# Reshaping a nanobody against photoactive yellow protein

The starting design is a nanobody (VHH) that rests all three of its binding loops, CDR1 to CDR3, against bacterial photoactive yellow protein.

Target sequence: MMSFVTAEIDSGLATLSREAADAADFGIVKVDDEGKIELYNKYEAELAGVTPAAAEGRNFFTEIAPCTNNKLFHGRFKSGVEADELDTEFNYTFTYKLRPTNVAIRLKRDKESKSNWVFVKKK

Starting nanobody: QVQLQESGGGLVQPGGSLRLSCAASGFTFSKYPMEWVRQAPGEGREWVSSISPDGALTWYADSVKGRFTIARDNVKNTLYLLMDSLKSDDTAVYYCAKEDHDDYGGATIYWGQGTQVTVSS

Predicted complex (target, then binder):
């Protein structure tokens, strides 16, 4: 299966600008090691029904997307951060507003910048 | 086991107000988002409003935005819906809901028994 994350975004995570993130046709969320949101792009904001300003500074797993706070999603993130090795893709169902939305997910840790990324594409 | 008990419904004239409550037990209330959903006669369930675990973020359906306010009291384990400027279209059974995800992404939605709101002139 081909990745929905474009090669230019994937290879340039250390220097990804907000403008470039907002131009993408998929969700891009940068989080610290605890899951606190540092960048939340327009696509994801529309999917979740929350502005980037309201989301940034909040925890992705426990506050913005609580449907991800389980062993499958949040647990993979934690394990990857602890191991300093994370690049995995899987299908998931988000339930914002009690509406199931099938998405493709990629979790990636950029070792160079020590940054963590959640990519979301609505199917 | 998860238990949700709605109350506060009733008969009210158009333009009136009601405050619904949902008493929650059987789980750590403050760790979960909570939802209000309604079901009008002969219709499917319609999402109304959501609130984040700490109460800081709220979401509303377009049909109720500006008229309804969702709130929670994490000390009393109670969810609220303050309904103002009620219209006949708001007539429905109102449910509070909790979505639970297991460790592997499976989902279950827990509902209360509902409380009837009737807006009639």
């Amino acid at each position: 299966m081909m990745s929905f994350v474009t090669a230019e975004i994937d290879s340039g995570l250390a220097t990804l600008s907000r403008e470039a993130a907002d131009a993408a046709d998929f969700g891009i969320v940068k989080v610290d090691d605890e899951g606190k949101i540092e960048l939340y792009n327009k696509y994801e904001a529309e999917l979740a029904g929350v502005t980037p300003a309201a989301a940034e500074g909040r925890n992705f797993f426990t506050e913005i997307a609580p449907c991800t706070n389980n062993k499958l999603f949040h647990g993979r993130f934690k394990s990857g951060v602890e191991a300093d090795e994370l690049d995995t893709e899987f299908n998931y169902t988000f339930t914002y507003k009690l509406r199931p939305t099938n998405v493709a997910i990629r979790l990636k840790r950029d070792k160079e910048s020590k940054s963590n990324w959640v990519f979301v594409k609505k199917k | 086991q998860v238990q949700l008990q709605e109350s506060g419904g009733g008969l009210v004239q158009p333009g009136g107000s009601l405050r619904l409550s949902c008493a929650a037990s059987g789980f750590t209330f403050s760790k979960y988002p909570m939802e209000w959903v309604r079901q009008a006669p002969g219709e499917g369930r319609e999402w109304v409003s959501s609130i984040s675990p700490d109460g800081a973020l709220t979401w509303y359906a377009d049909s109720v935005k500006g008229r309804f306010t969702i709130a929670r009291d994490n000390v009393k384990n109670t969810l609220y819906l303050l309904m103002d400027s009620l219209k006949s279209d708001d007539t429905a059974v109102y449910y509070c809901a909790k979505e639970d995800h297991d460790d592997y992404g499976g989902a279950t939605i827990y509902w209360g028994q509902g409380t009837q709101v009737t807006v009639s002139s």

Residues are numbered sequentially along each chain, not by an antibody scheme. In CDR1, P33 lies against target P66 and E35 against target L98. In CDR2, D54, L57 and W59 face target A48 to V50, R58 and E63. In CDR3, E99, H101 and D103 reach target T95, C67 and K71, while framework W47 covers target K97 and L98.

Every structure and binding effect described here is computed, not measured.

## 1. What does D54->S do in CDR2?

This swap is predicted to stabilize the complex greatly. Binder D54 forms a salt bridge with target R58 but sits close to the like charge of target E63. Serine gives up the bridge and hydrogen bonds to E63 through both backbone and side chain, while binder S52 and P53 also gain contact with that glutamate. Trading repulsion for hydrogen bonds probably outweighs the lost bridge. S54 is carried forward.

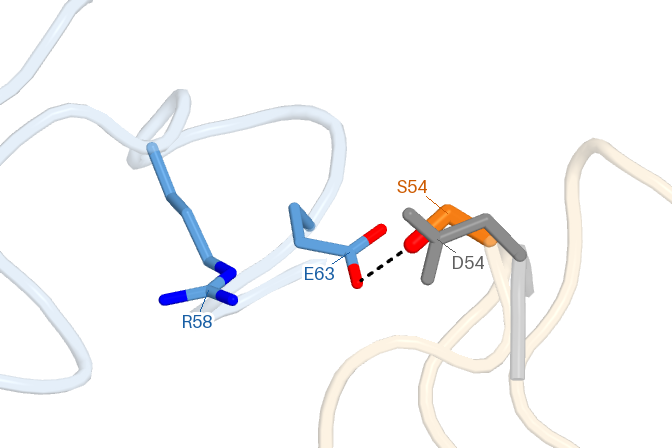
D54->S near target R58 and E63, with the old side chain gray, the new one orange and target residues blue. In every panel, a dashed line is a polar contact in that particular model; the text goes by what most predictions agree on, which may be fewer bonds.

## 2. How does P33->H fare in CDR1?

It is predicted to destabilize the complex relative to the best design so far, so proline stays. Both residues rest on target P66, and histidine adds hydrogen bonds to the backbone of target E63 and I64. Those gains do not explain the setback.

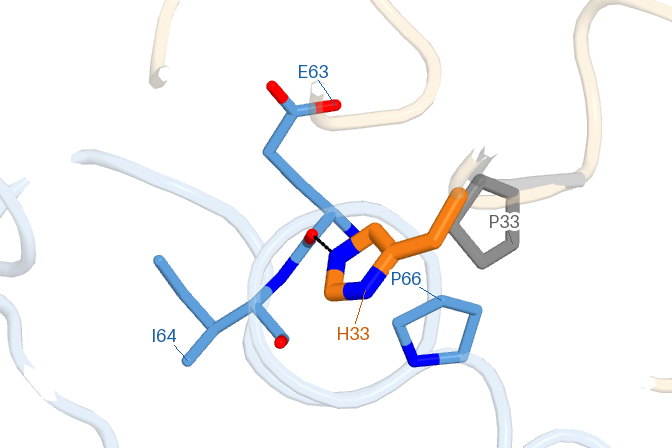
P33->H beside target E63, I64 and P66.

## 3. What follows from H101->Y in CDR3?

Predicted stability is about the same, and H101 is retained. Tyrosine keeps histidine's contact with target C67 and its hydrogen bond to target T95, and also reaches target P66. Either polar ring seems able to fill this role.

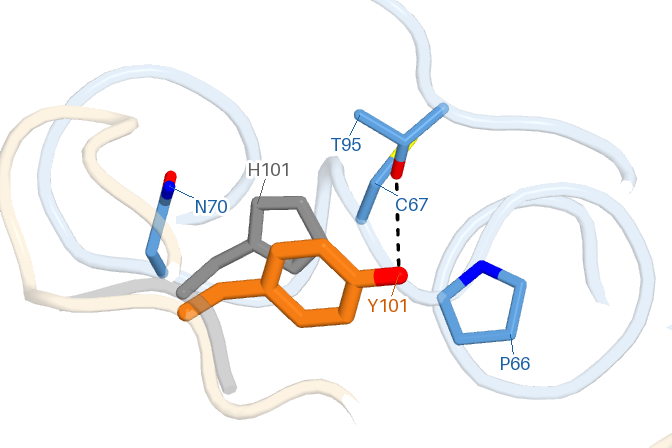
H101->Y among target P66, C67, N70 and T95.

## 4. What happens with E99->S in CDR3?

The complex is predicted to be destabilized, and the swap is dropped. Glutamate both hydrogen bonds to target T95 and lies against it, whereas the shorter serine keeps only the bond. The lost packing may be the cost, even though binder H101 gains contacts with target Y92, T93 and T95.

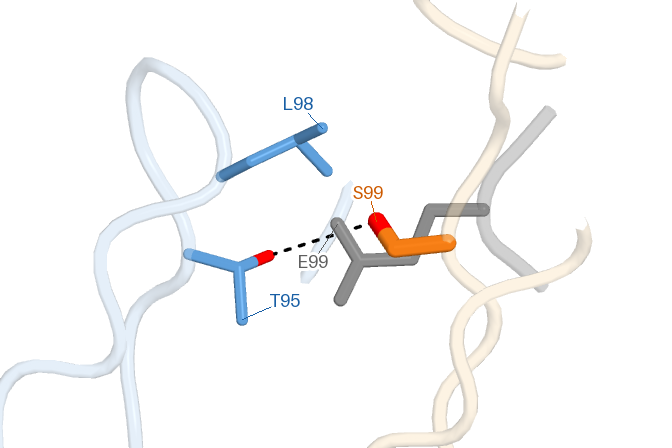
E99->S with target T95 and L98.

## 5. How do P33->V in CDR1 and A56->E in CDR2 act together?

The pair is predicted to destabilize the complex severely, and neither is kept. Valine preserves proline's contact with target P66. Binder A56 only grazes target R58 and E63, but glutamate forms a salt bridge with the first and brings a like charge near the second. Binder S52 also stops packing against E63. Repulsion is a plausible cause, echoing round 1, though the two swaps cannot be separated.

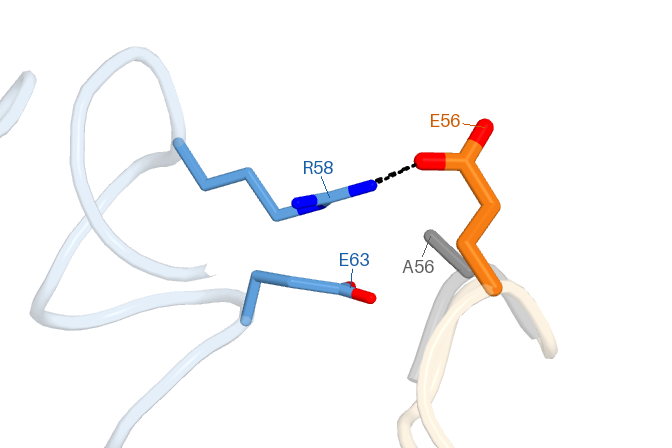
A56->E near target R58 and E63.

## 6. What comes of pairing E99->G with H101->Y in CDR3?

Together they are predicted to destabilize the complex sharply, leaving the best design so far unchanged. Glycine loses glutamate's hydrogen bond and packing with target T95. Tyrosine touches target P66, C67 and T95 but lacks histidine's bond to T95. Since H101->Y alone makes little difference, suspicion falls on glycine, which removes a side chain and may loosen the loop.

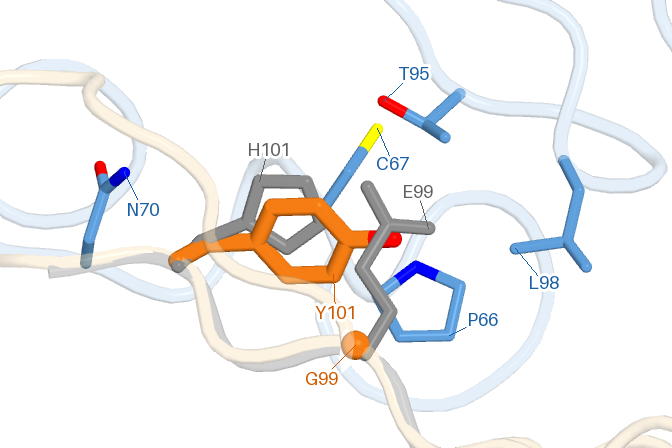
E99->G and H101->Y with target P66, C67, N70, T95 and L98.

## 7. How does the complex respond to P33->F in CDR1?

A large destabilization is predicted, and proline remains. Phenylalanine keeps the contact with target P66 and adds one with target I64, so no lost contact accounts for the result. The bulky ring may fit poorly, or the loop may miss proline's rigidity.

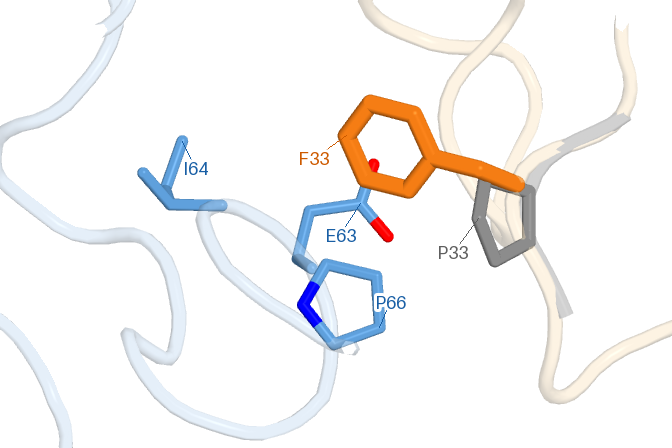
P33->F beside target E63, I64 and P66.

## 8. What is the effect of S50->M in CDR2?

The swap is predicted to leave stability essentially unchanged and is not adopted. Serine hardly reaches target K97, while the longer methionine settles against target Y96 and K97. There appears to be room for a flexible nonpolar side chain here, but little reward for filling it.

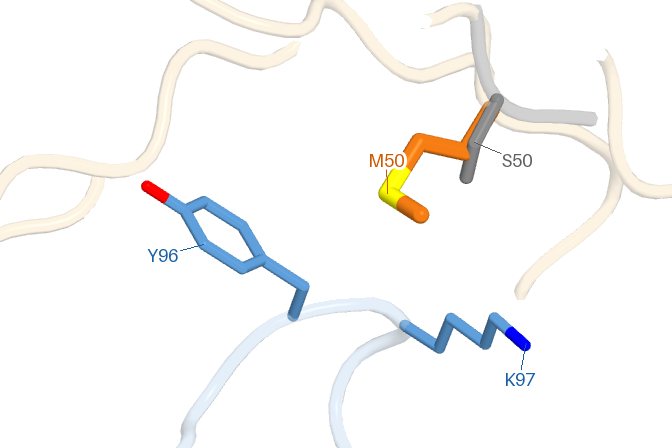
S50->M next to target Y96 and K97.

## 9. What does A107->Y do in CDR3?

It is predicted to stabilize the complex. Alanine has no lasting contact with the target, whereas tyrosine reaches target T95, and binder H101 now packs there too. Binder D103 loses a backbone hydrogen bond with target L72 and gains a bond to the backbone of target K71. The broad ring probably helps by covering surface that a methyl group cannot reach. Y107 joins S54 in the best design so far.

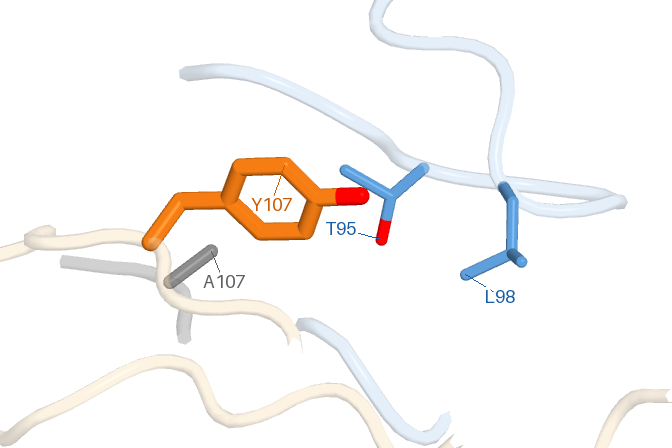
A107->Y with target T95 and L98.

## 10. How does S54->R fare in CDR2?

Arginine is predicted to destabilize the complex, so serine stays. The backbone hydrogen bond to target E63 survives, but the side-chain bond gives way to simple packing, with no salt bridge despite the opposite charges. Binder L57 also loses contact with target R58. A short hydrogen bond donor seems to suit this spot better than a long, positive side chain.

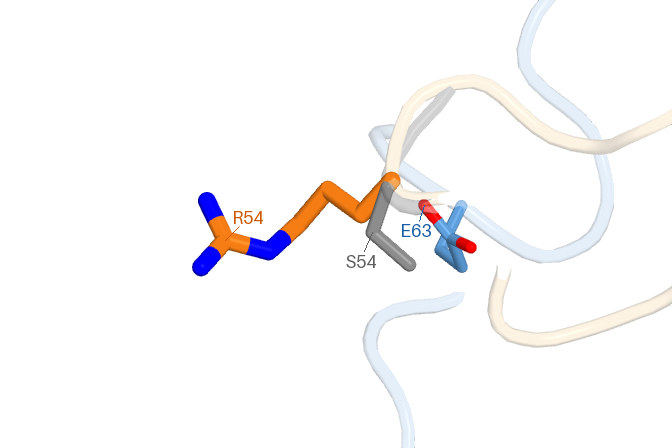
S54->R beside target E63.

## 11. What happens when P33->H in CDR1 accompanies E99->A in CDR3?

This combination is predicted to stabilize the complex, and both swaps are carried forward. Histidine keeps proline's contact with target P66, hydrogen bonds to the backbone of target E63 and I64, and reaches target Y96. Alanine gives up glutamate's bond to target T95 and its contact with target L98, but sits against T95. Binder Y107 spreads onto target T93 and P100, and binder I109 meets L98.

P33->H alone is unfavorable in round 2, so context matters. A smaller residue at 99 may let histidine settle in, but alanine is never tried alone, and Y107 has also arrived since then.

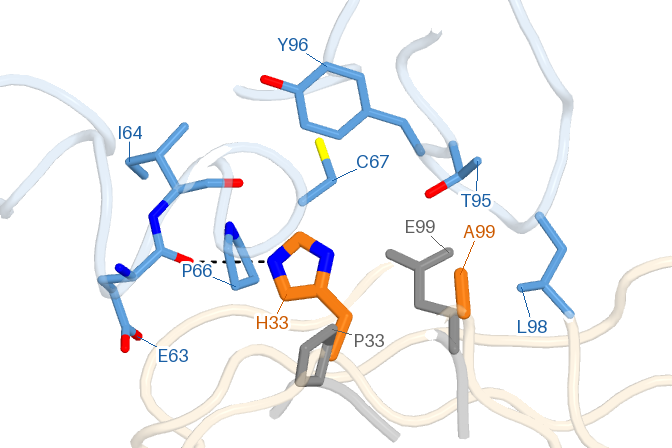
P33->H and E99->A among target E63, I64, P66, T95, Y96 and L98.

## 12. What follows from E35->S in CDR1?

Little change in stability is predicted, and E35 stays. Both side chains touch target L98, although binder H33 loses contact with target Y96 after the swap. Glutamate's charge and length appear dispensable beside this leucine.

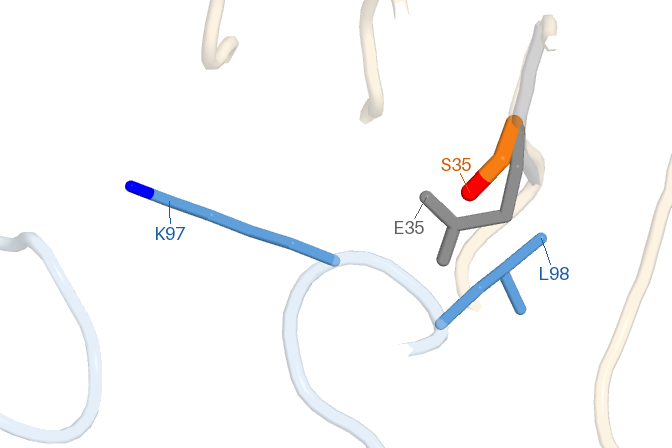
E35->S near target K97 and L98.

## 13. How do K98->V and Y107->Q act together in CDR3?

They are predicted to destabilize the complex greatly and are set aside. Binder K98 only brushes target L98, and valine makes no stable contact. Glutamine loses tyrosine's packing against target T93, T95 and P100, merely skimming target P66 and N69. Across the interface, binder W59 loses contacts with target A48 and G49. The missing ring is a likely contributor, but valine could also alter the base of the loop.

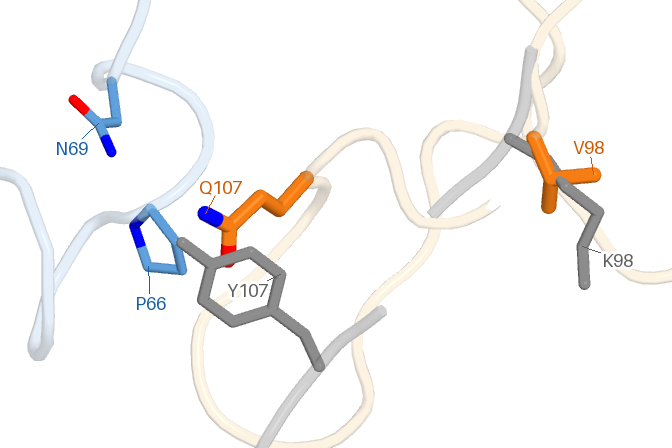
K98->V and Y107->Q with target P66 and N69, the old binder laid onto the new pose.

## 14. What is the effect of D103->Y in CDR3?

The swap is predicted to destabilize the complex, so D103 is kept. Both residues lie against target K71, but only aspartate hydrogen bonds to its backbone. Neighboring binder D102 also loses its backbone bond to target N70. This stretch seems to depend on well-placed polar bonds that a large ring cannot replace.

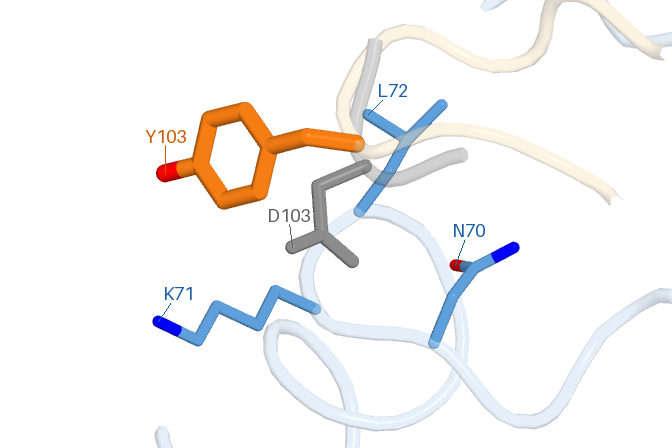
D103->Y beside target N70, K71 and L72.

## 15. What does P53->D do in CDR2?

A strong destabilization is predicted, and proline is retained. Binder P53 nestles against target E63 and P66, whereas aspartate makes only glancing contact with target T62. Hydrogen bonds from binder S52 to target E63 and from binder H33 to target I64 disappear as well. Lost packing, a looser loop and a negative charge near E63 may all contribute.

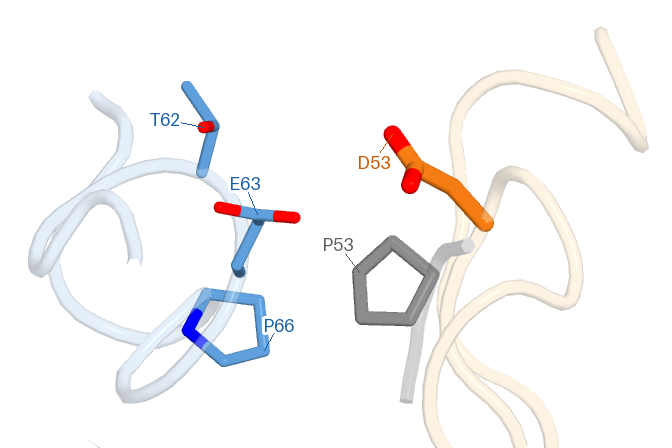
P53->D near target T62, E63 and P66.

## 16. How does Y107->N fare in CDR3?

Asparagine is predicted to destabilize the complex severely, so tyrosine stays. The ring covers target T93, T95 and P100, while the small amide scarcely reaches the two threonines. A new salt bridge between binder D103 and target K71 does not compensate. With only one residue changed, this round supports the importance of the ring suggested by round 13.

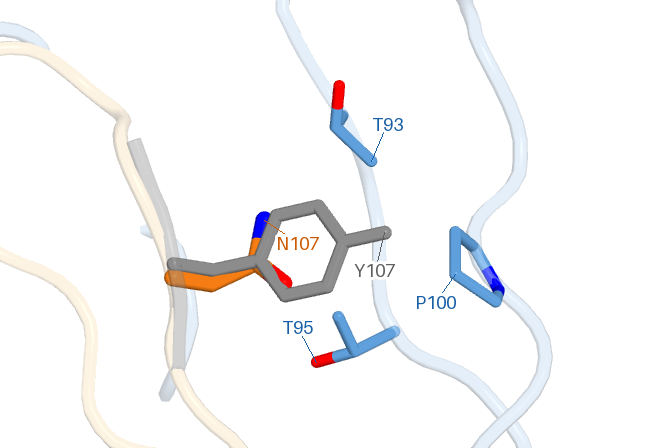
Y107->N with target T93, T95 and P100.

## 17. What comes of G55->R in CDR2 with H101->M in CDR3?

The complex is predicted to be destabilized, and neither swap is kept. Binder G55 lies at the fringe of target E63, and arginine finds no steady partner. Methionine rests on target Y92 and T93 but loses histidine's contacts with target C67 and T95 and its hydrogen bond to the T93 backbone. Those losses could explain the result, as could replacing a flexible glycine.

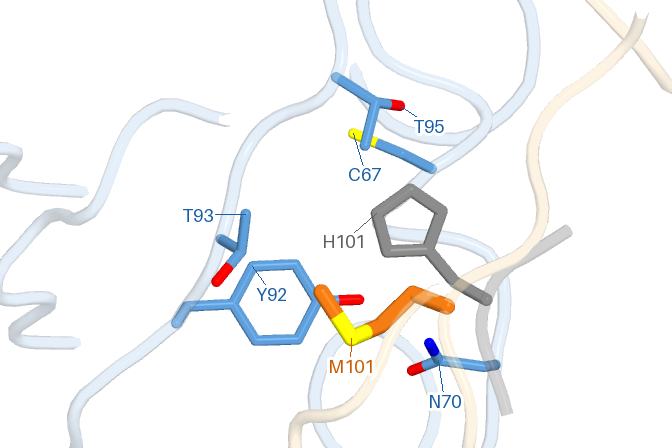
H101->M among target C67, N70, Y92, T93 and T95.

## 18. What happens with S50->D in CDR2?

This swap is predicted to destabilize the complex, and serine remains. Like serine, aspartate is only marginally in touch with target K97, and no salt bridge forms. Binder H33 and W59 lose hydrogen bonds to the backbone of target I64 and A48, respectively. Since the larger methionine is tolerated in round 8, an unpaired charge is a likelier problem than size.

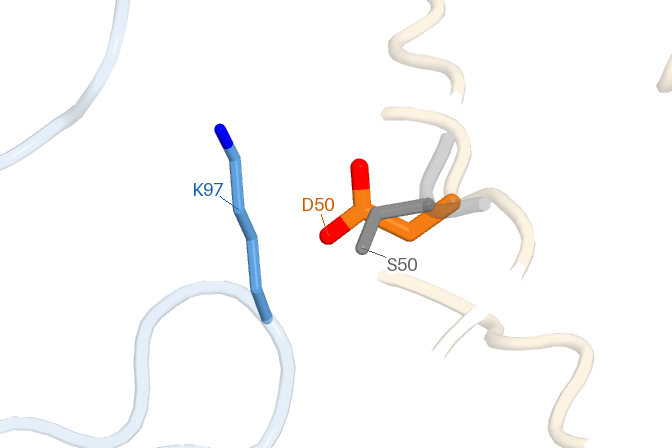
S50->D near target K97.

## The best design overall

The best variant comes from round 11 and carries P33->H, D54->S, E99->A and A107->Y. Its complex is predicted to be far more stable than that of the starting design.

Final nanobody: QVQLQESGGGLVQPGGSLRLSCAASGFTFSKYHMEWVRQAPGEGREWVSSISPSGALTWYADSVKGRFTIARDNVKNTLYLLMDSLKSDDTAVYYCAKADHDDYGGYTIYWGQGTQVTVSS

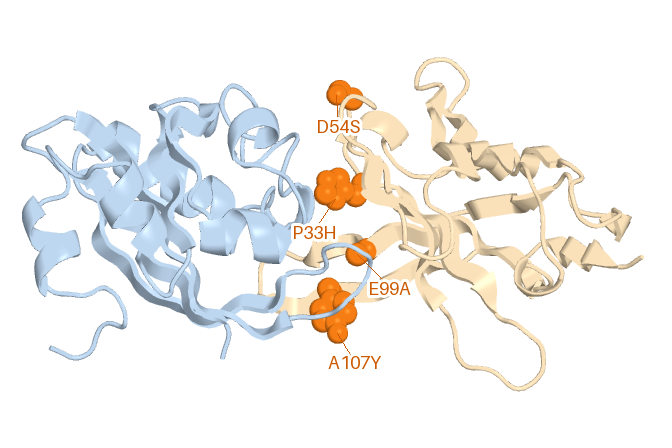
The whole final complex, with the target pale blue, the binder pale orange and side chains that differ from the start as orange spheres.

## What this target wants from a binder

Around target E63, the predictions favor small, neutral hydrogen bond donors at binder 52 and 54, with proline between them. Designs with an acidic residue at binder 53, 54 or 56 fare worse, as does arginine at 54.

Along target Y92 to P100, they favor a broad aromatic ring at binder 107 and a polar ring such as histidine at 101. Histidine at binder 33 is favored in company with alanine at 99 and tyrosine at 107, so these are best taken as a set. Binder D103 supplies a hydrogen bond to the backbone of target K71. Binder W47, L57, W59, I109 and W111 provide surrounding packing, though no round varies them.

The predictions argue against small amides at binder 107, phenylalanine at 33, glycine or serine at 99, tyrosine at 103 and an unpaired negative charge at 50.